# Reading an antibody interface on a polymer-forming cytoskeletal protein

The starting design is an antibody Fv that sits across several strands of a polymer-forming cytoskeletal protein from a Pseudomonadota bacterium.

Target: MIDRPCVIGSDVTIRGTLGGDEDLEVQGRIEGSVAISRHLVVAPSGALEAELDVANITINGSVRGNTRASGLAIIGAGAQVLGDIEAPRVVIEDGARFKGRIEMDFDLPANVEG

Starting Fv: VH: EVQLVQSGPELKKPGASVKVSCKASGYTFTSYDLNWVRQAPGQGLEWMGWIQVIRSKLTYADDFKGRFVFSLDTSVSTAYLQISSLKAEDTAVYYCERQPGHANWGQGTLVTVSS VL: DIQVTQSPSSLSASVGDRVTITCITSTDKFSLLNWYQQKPGKVPKLLISGATRLQPGVPSRFSGSGSGTDFTLTISSLQPEDVATYYCLQYTLDVDTFGQGTKVEIK

Predicted structure:
Amino acid sequence: MIDRPCVIGSDVTIRGTLGGDEDLEVQGRIEGSVAISRHLVVAPSGALEAELDVANITINGSVRGNTRASGLAIIGAGAQVLGDIEAPRVVIEDGARFKGRIEMDFDLPANVEG
Amino acid sequence: EVQLVQSGPELKKPGASVKVSCKASGYTFTSYDLNWVRQAPGQGLEWMGWIQVIRSKLTYADDFKGRFVFSLDTSVSTAYLQISSLKAEDTAVYYCERQPGHANWGQGTLVTVSS
Amino acid sequence: DIQVTQSPSSLSASVGDRVTITCITSTDKFSLLNWYQQKPGKVPKLLISGATRLQPGVPSRFSGSGSGTDFTLTISSLQPEDVATYYCLQYTLDVDTFGQGTKVEIK
Repeated sequence: MIDRPCVIGSDVTIRGTLGGDEDLEVQGRIEGSVAISRHLVVAPSGALEAELDVANITINGSVRGNTRASGLAIIGAGAQVLGDIEAPRVVIEDGARFKGRIEMDFDLPANVEG
Repeated sequence: EVQLVQSGPELKKPGASVKVSCKASGYTFTSYDLNWVRQAPGQGLEWMGWIQVIRSKLTYADDFKGRFVFSLDTSVSTAYLQISSLKAEDTAVYYCERQPGHANWGQGTLVTVSS
Repeated sequence: DIQVTQSPSSLSASVGDRVTITCITSTDKFSLLNWYQQKPGKVPKLLISGATRLQPGVPSRFSGSGSGTDFTLTISSLQPEDVATYYCLQYTLDVDTFGQGTKVEIK
């Protein structure tokens, strides 16, 4: 059983496209795009200048660019986010700094409301 | 279709107050924020600040801290700009516009301050 | 504080000319740079977001370039309908700052 995410360490910079089917935690820097079919965590030290296409995301660091999540997007209390977020559910914690569009009303699987 | 419909033009004397409304339709009001932008006659665009509707928070540009007050009423999907102690230099067109991207603008409200 | 210097303040060009408008920002901090067109008597229209992203419905003769503190809007072949004032905007978490505008006219 794998219970550890793939971790991009704080001294690493990736320029380009990152894709995969793993949970990913970013402590370092990514410039470009990220397409992950699972969970993305941007650690407090993490800095993304990227277009994001993920299942779920938790942002505790910095993101500049647009985020599309098929599930839950959490903008944490220490986060700085500049750009648009499209996700069926968005949580903005007290203290988060966010400027951009939030779009929550797009194609969702049918399920129990409420 | 997204629409931001502002209240009509106002003619005021110095020292009076004015309240400009901006009624939103065609989208979920609480999913977007709003900016206020001023354009004096023959001049450029000047950002006044924003209403973070999503977070119920108001932010003013430095030059607009004081006599300028933003407010909103989510039950009627309407944002307001109130200007007190009007001065001649407050004569301008006042726009509301939907964040993000500043892509959807109200038609503007001309406020004229004249003795 | 944040300053955005746009140049030139006005220009006059012929139909078909290449037009270049420059926007220089006082800081390269966490921000995005947008370009707007305002035709006489109209509300401003977003042309380019994030320095380079052309908006839907905007003609391909418009393009944006630049990064950091130096940004350029280019009209590759000026058309009569492009007569307008153009603004750049530095868009930060705390403040938006417009350039002073560039008025574009046809000779």

Numbering runs sequentially along each chain, not by an antibody scheme, and residues without a chain label are the target's. The light chain covers target Arg64, Gln80 and Leu82 and forms salt bridges with Arg97 and Lys99. The heavy chain lies along the stretch from Ala96 to Glu103.

All structures and effects on binding here are a prediction model's estimates, not measurements. Each mutant is built on, and compared with, the baseline, meaning the best design so far.

## CDR-H3 and the light-chain patch around target Leu82

Heavy-chain P100S replaces a proline resting against target Gly100 and Arg101. Predicted binding is much stronger, and this becomes the baseline. The serine's backbone hydrogen-bonds to Arg101, which also gains a salt bridge with heavy-chain Glu97 and a bond to the backbone of heavy-chain Arg98. Removing proline frees an amide and relaxes the loop, which probably lets it settle against this strand.

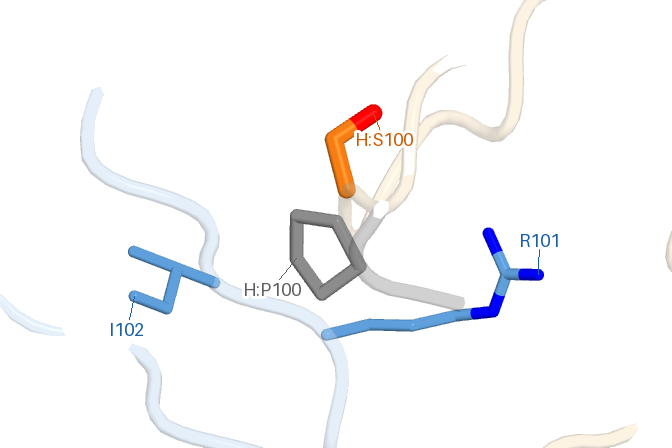
Heavy-chain P100S near target Arg101 and Ile102, with the old side chain gray, the new one orange and target residues blue. Only one of the repeated predictions is pictured each time, with dashes for its possible hydrogen bonds; the description keeps to bonds found in a majority of the models.

Light-chain F30H/L93T changes a phenylalanine lying on target Val63, Arg64, Gln80 and Leu82, and a leucine touching Gln80, Arg97 and Phe98. The mutant is far inferior by the score. Histidine reaches only Gln80, while threonine meets Leu82, Arg97 and Phe98. The smaller, more polar pair probably covers this patch less well.

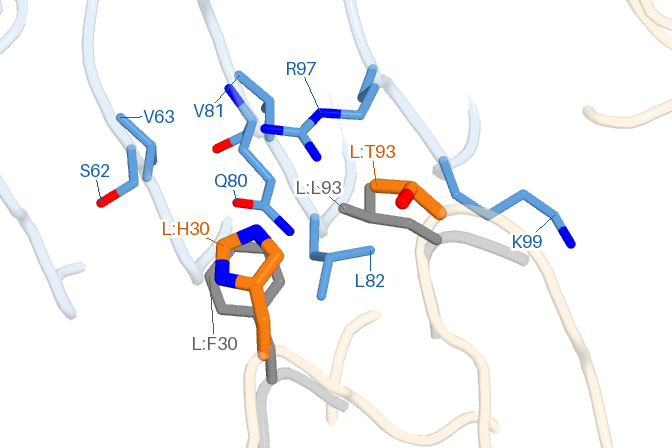
Light-chain F30H/L93T with target Val63, Gln80, Leu82 and Arg97.

In heavy-chain Q99M/G101L, the outgoing glutamine touches target Gly100 and Arg101, and the glycine shares a backbone hydrogen bond with Ile102. The pair is predicted to be helpful and is carried forward. Methionine lies against Lys99, and leucine reaches Asp84, Glu86 and Glu103. Filling space that glycine leaves empty may help, although neither substitution is tested alone.

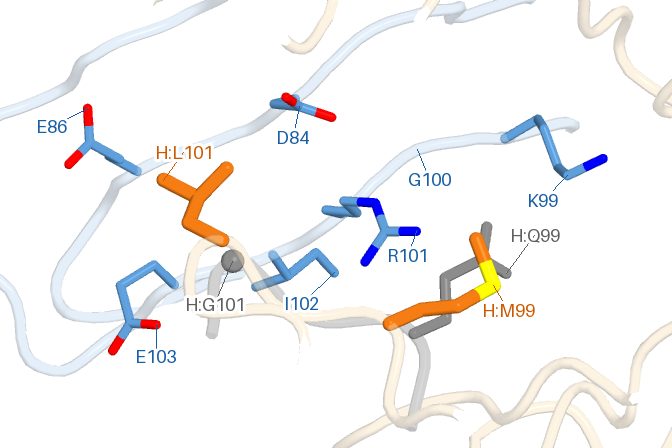
Heavy-chain Q99M/G101L with target Asp84, Glu86, Lys99 and Glu103.

Heavy-chain S31Y comes with light-chain Y91L/L93Y/D96Y. The serine grazes target Met104, the tyrosine touches Leu82 and Lys99, the leucine meets Gln80, Arg97 and Phe98, and the aspartate pairs with Lys99. This is expected to be a much weaker binder. The Fv cannot be placed reliably, so blaming the missing salt bridge is only a guess.

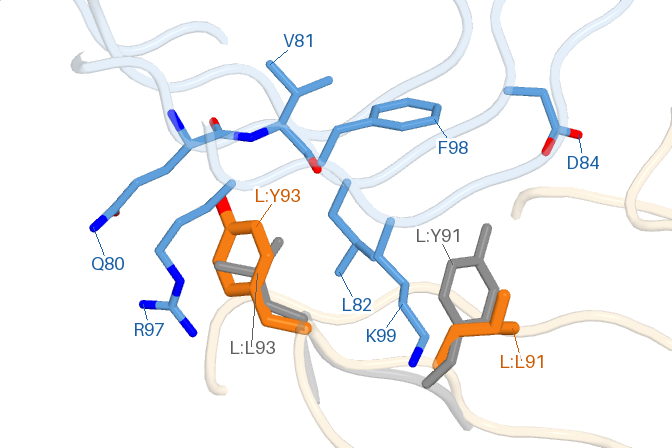
Light-chain Y91L/L93Y with target Gln80, Leu82, Arg97 and Lys99.

Heavy-chain S31K alters only the serine at the edge of target Met104. It is predicted to be harmless but no improvement, so the baseline stays. Lysine makes fuller contact with Met104, apparently to little effect.

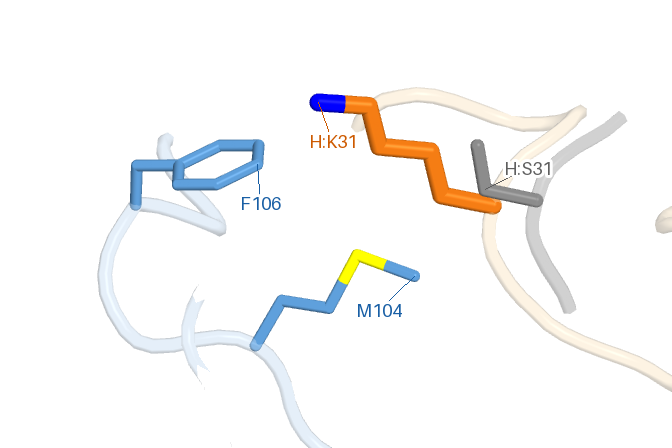
Heavy-chain S31K beside target Met104 and Phe106.

## Around target Asp84, Lys99 and Arg101

Heavy-chain A103S joins light-chain L32W/S49T/Y91E. Beforehand, the alanine brushes target Arg101, the leucine touches Arg64 and Leu82, the serine hydrogen-bonds to Asp84, and the tyrosine meets Leu82 and Lys99. The mutant is superior by the score and becomes the baseline.

Tryptophan spreads over Arg64 to Asn66 and Leu82 to Asp84, hydrogen-bonding to Asp84. Threonine keeps its own Asp84 bond, glutamate rests against Lys99, and the new serine has no lasting contact. Target Gly65 and Gly83 plausibly leave a flat bed for the indole ring, but the gain belongs to the whole set.

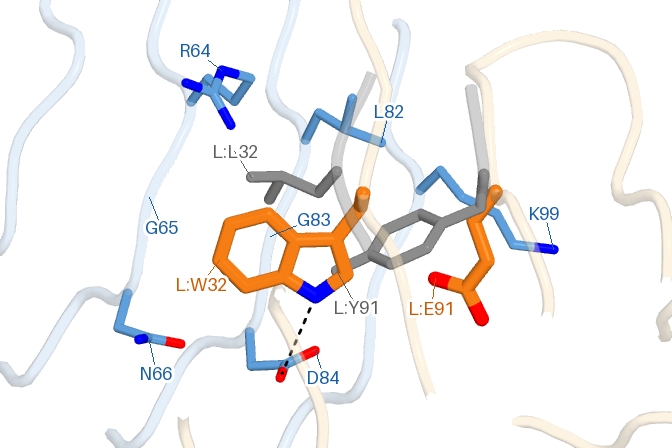
Light-chain L32W/Y91E with target Gly65, Gly83, Asp84 and Lys99.

Heavy-chain S100D with light-chain T92Y replaces the serine whose backbone bonds to target Arg101 and a threonine skimming Leu82 and Lys99. Predicted binding is far weaker. No trustworthy pose emerges, so the contacts cannot say whether charge or bulk is responsible.

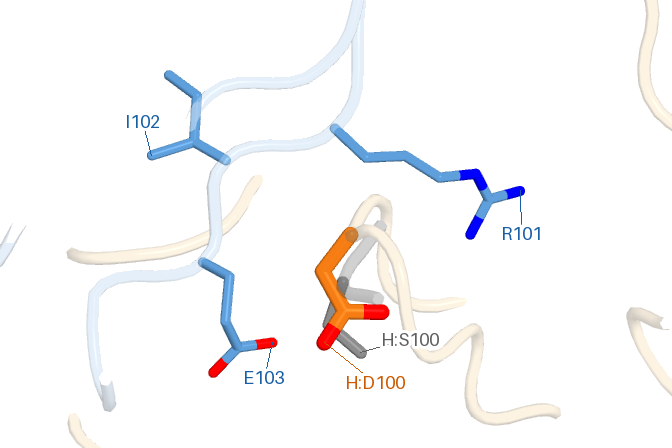
Heavy-chain S100D, overlaid on the baseline pose, near target Arg101 and Glu103.

Light-chain W32K/D96W exchanges the broadly packed tryptophan and the aspartate paired with target Lys99. The combination is predicted to be very harmful. Lysine forms a salt bridge with Asp84 but otherwise touches only Leu82, and the new tryptophan leans on Lys99 without balancing its charge. One new ion pair apparently cannot repay the lost surface and the old bridge.

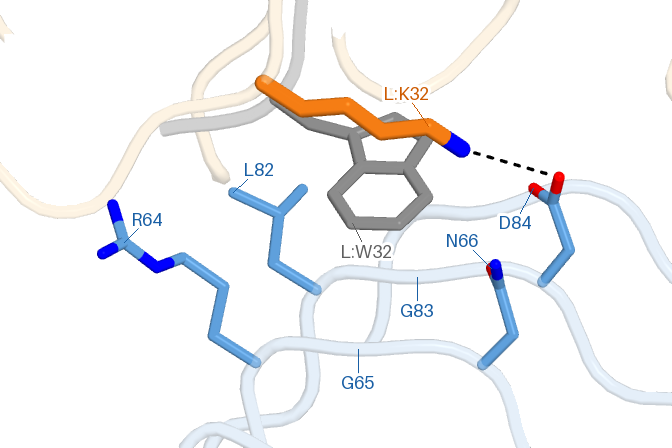
Light-chain W32K with target Arg64, Leu82 and Asp84.

Heavy-chain R98L with light-chain F30L removes an arginine now just grazing target Arg101 and the phenylalanine over Val63, Arg64, Gln80 and Leu82. By the score, the result is far inferior. Heavy-chain Leu98 makes no stable contact, light-chain Leu30 misses Val63, and the Fv shifts, separating heavy-chain Tyr32 from Glu103 and Asp105. Either old residue might help hold the orientation.

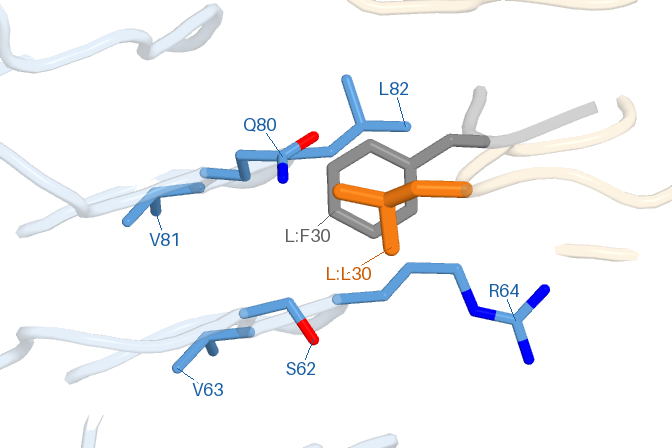
Light-chain F30L with target Val63, Arg64, Gln80 and Leu82.

## CDR-H2 and the region around target Ile92

Heavy-chain R55N shortens an arginine that touches target Ile92 and hydrogen-bonds to the Ala96 backbone. Predicted binding is about the same, and the substitution is not kept. Asparagine hardly reaches Ile92, which suggests that the arginine's contacts are dispensable.

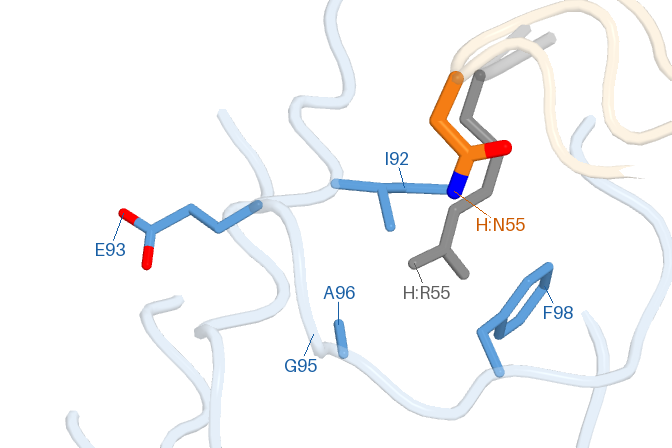
Heavy-chain R55N near target Ile92 and Ala96.

Heavy-chain R55Y with light-chain L93S changes that arginine and the leucine on target Gln80, Arg97 and Phe98. A weaker binder is expected. Tyrosine engages target Ile92, Glu93 and Asp94, but serine makes only glancing contacts, and heavy-chain Tyr32 loses Glu103 and Asp105. Since the arginine appears expendable, lost leucine packing is a likely cost, though the new tyrosine may contribute.

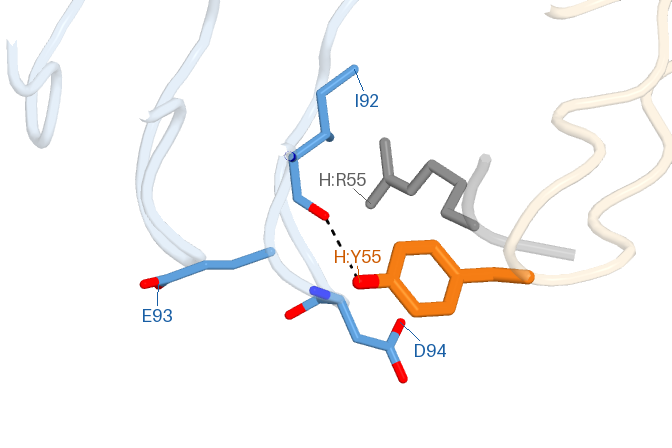
Heavy-chain R55Y with target Ile92, Glu93 and Asp94.

Heavy-chain W50R/Q52E/I54M/L101V replaces a tryptophan on target Phe98 and Lys99, a glutamine brushing Phe98, an isoleucine on Ile102, and the leucine spanning Asp84, Glu86, Arg101 and Glu103. The set is predicted to be strongly harmful. Arginine puts positive charge beside Lys99, glutamate finds no steady partner, methionine moves to Ile92, and valine falls short of Asp84 and Glu86. Repulsion and reduced packing are both plausible causes.

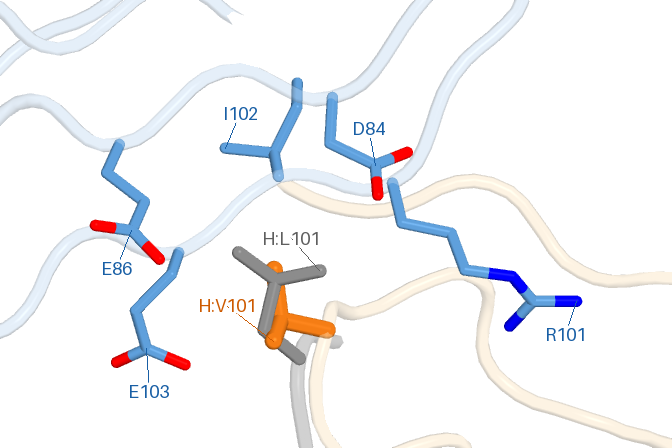
Heavy-chain L101V with target Asp84, Glu86, Arg101 and Glu103.

## The CDR1 loops and their CDR3 neighbors

Light-chain W32Y changes only the ring covering target Arg64 to Asn66 and Leu82 to Asp84. Predicted binding is weaker. Tyrosine hydrogen-bonds to Asn66 but packs against just Leu82 and Gly83. This isolated comparison suggests that tryptophan's breadth and Asp84 bond matter beyond simply being aromatic.

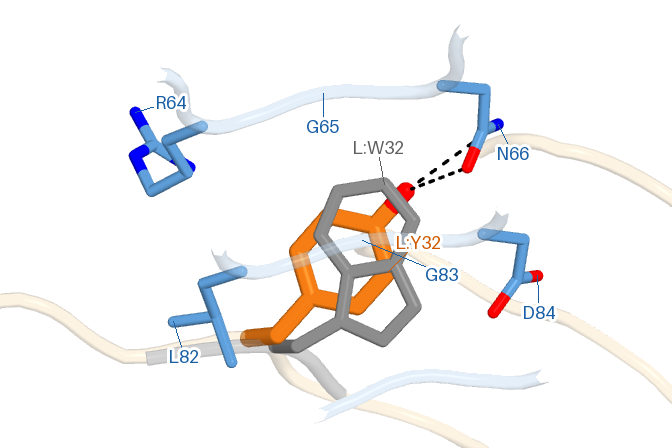
Light-chain W32Y with target Asn66, Leu82, Gly83 and Asp84.

Heavy-chain L101H with light-chain D96W alters the leucine lying between target Asp84 and Glu103 and the aspartate bridging to Lys99. The mutant is expected to be a far weaker binder. Histidine retains the leucine's packing partners and bonds to the Ile85 backbone, while tryptophan merely touches Lys99. Every mutant lacking light-chain Asp96 fares badly, which points to the salt bridge, although that change never comes alone.

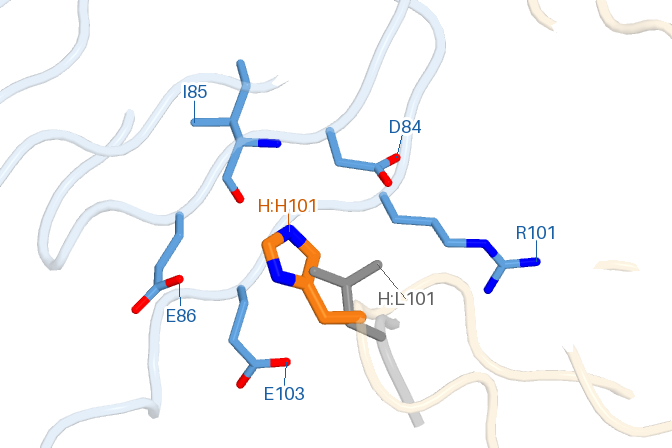
Heavy-chain L101H with target Asp84, Ile85, Glu86 and Glu103.

Heavy-chain Y32F with light-chain L93S replaces a tyrosine that hydrogen-bonds to target Glu103 and the backbone of Met104 and Asp105, plus the leucine on Gln80, Arg97 and Phe98. It is greatly inferior by the score. Phenylalanine touches Glu103 without those bonds, and serine trades packing for a hydrogen bond to Arg97. Both losses probably count.

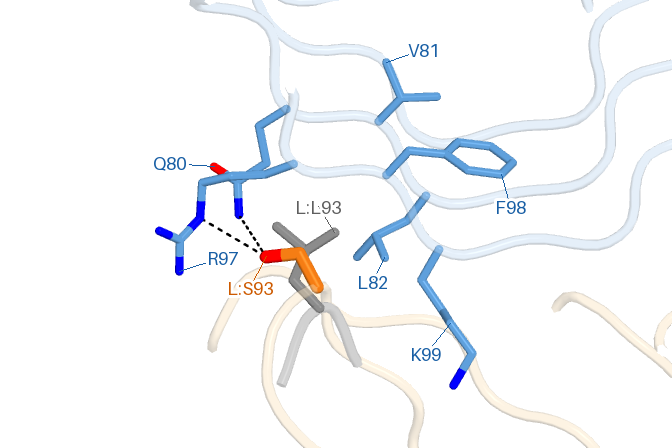
Light-chain L93S with target Gln80, Arg97 and Phe98.

Heavy-chain Y32F/L101G comes with light-chain S31P/D94P. The tyrosine and leucine both hold target Glu103, the serine skims Arg64 and Leu82, and the aspartate pairs with Arg97. Together they are predicted to be very harmful. The Fv moves, phenylalanine lands on Arg101, and glycine loses touch with the target. Light-chain Pro31 makes a backbone bond to Arg64, but light-chain Pro94 scarcely meets Arg97. Several anchors probably fail at once.

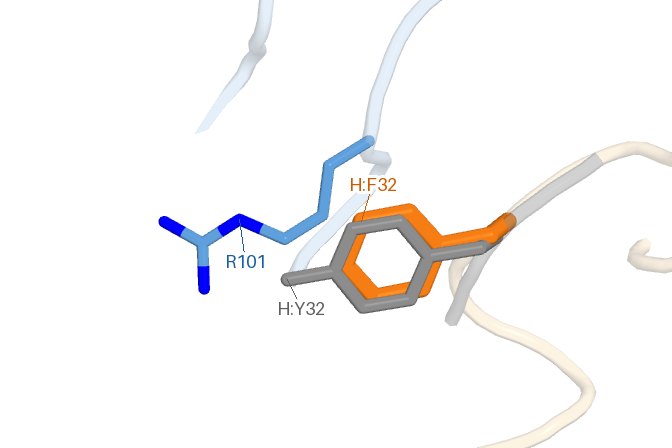
Heavy-chain Y32F beside target Arg101.

Heavy-chain S31T adds a methyl group to the serine grazing target Met104. Predicted binding is essentially unchanged, and the baseline stands. Threonine rests on Met104, while heavy-chain Tyr32 loses its Asp105 bond. As with lysine, closer contact here seems to bring no net benefit.

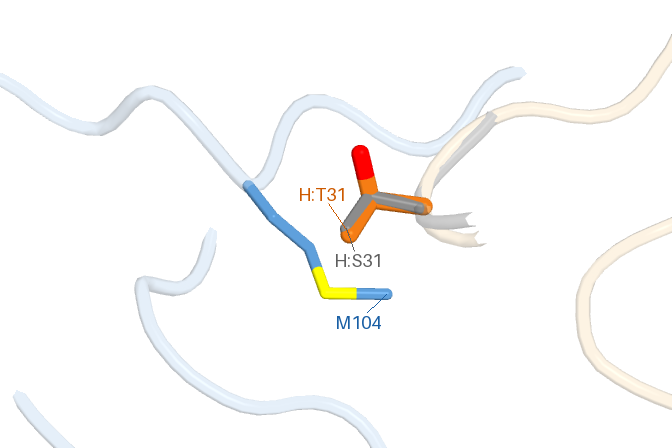
Heavy-chain S31T beside target Met104.

Heavy-chain S100E/L101Q with light-chain F30V/T92S changes the serine bonded to target Arg101, the leucine between Asp84 and Glu103, the phenylalanine on the Val63 patch and the threonine near Lys99. The mutant is inferior by the score. In a shifted pose, glutamate has no stable partner and valine touches only Leu82. Glutamine bonds to Asn66 and Asp84, and the new serine's backbone to Lys99, apparently without making up the difference.

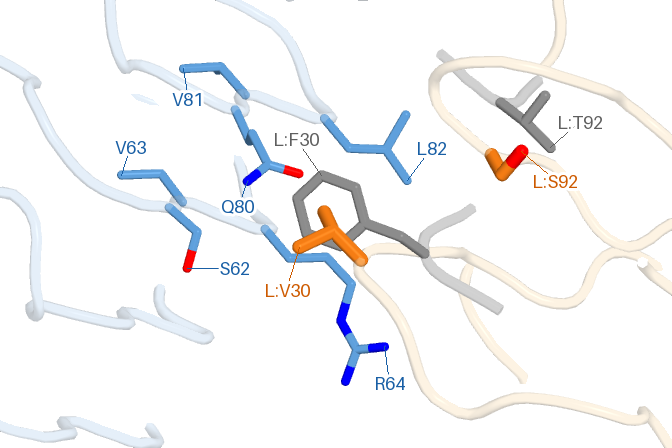
Light-chain F30V/T92S with target Val63, Arg64, Gln80 and Leu82.

## The whole interface

The best design carries heavy-chain Q99M/P100S/G101L/A103S and light-chain L32W/S49T/Y91E. It is expected to be a much stronger binder than the start, and its interface is modelled with confidence.

Final Fv: VH: EVQLVQSGPELKKPGASVKVSCKASGYTFTSYDLNWVRQAPGQGLEWMGWIQVIRSKLTYADDFKGRFVFSLDTSVSTAYLQISSLKAEDTAVYYCERMSLHSNWGQGTLVTVSS VL: DIQVTQSPSSLSASVGDRVTITCITSTDKFSWLNWYQQKPGKVPKLLITGATRLQPGVPSRFSGSGSGTDFTLTISSLQPEDVATYYCLQETLDVDTFGQGTKVEIK

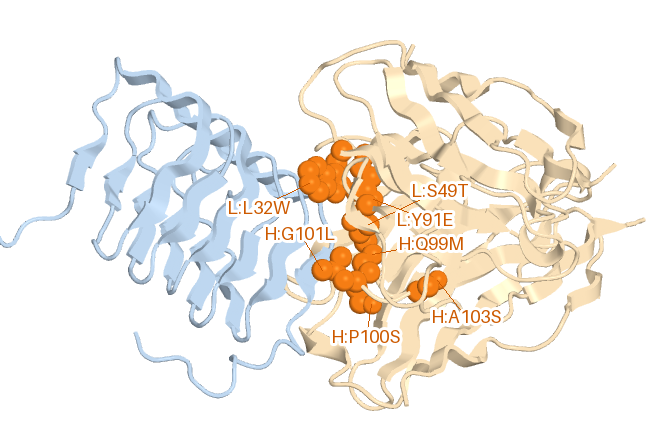
The final complex, with the target pale blue, the binder pale orange and side chains that differ from the start as orange spheres.

The predictions favor a CDR-H3 whose backbone can bond to target Arg101, with serine rather than proline at heavy-chain 100, and a broad tryptophan at light-chain 32 over target Gly65 and Gly83. Single substitutions support both preferences.

Combined mutants suggest, less firmly, nonpolar packing from light-chain Phe30 and Leu93 and heavy-chain Trp50 and Leu101. They also favor a hydrogen-bonding tyrosine at heavy-chain 32 for target Glu103, and aspartates at light-chain 94 and 96 opposite target Arg97 and Lys99. Heavy-chain 31 tolerates lysine or threonine, and heavy-chain 55 asparagine, without gain.

The same predictions argue against shrinking the packing residues, breaking those salt bridges, placing positive charge beside target Lys99 and, tentatively, putting an acidic side chain at heavy-chain 100.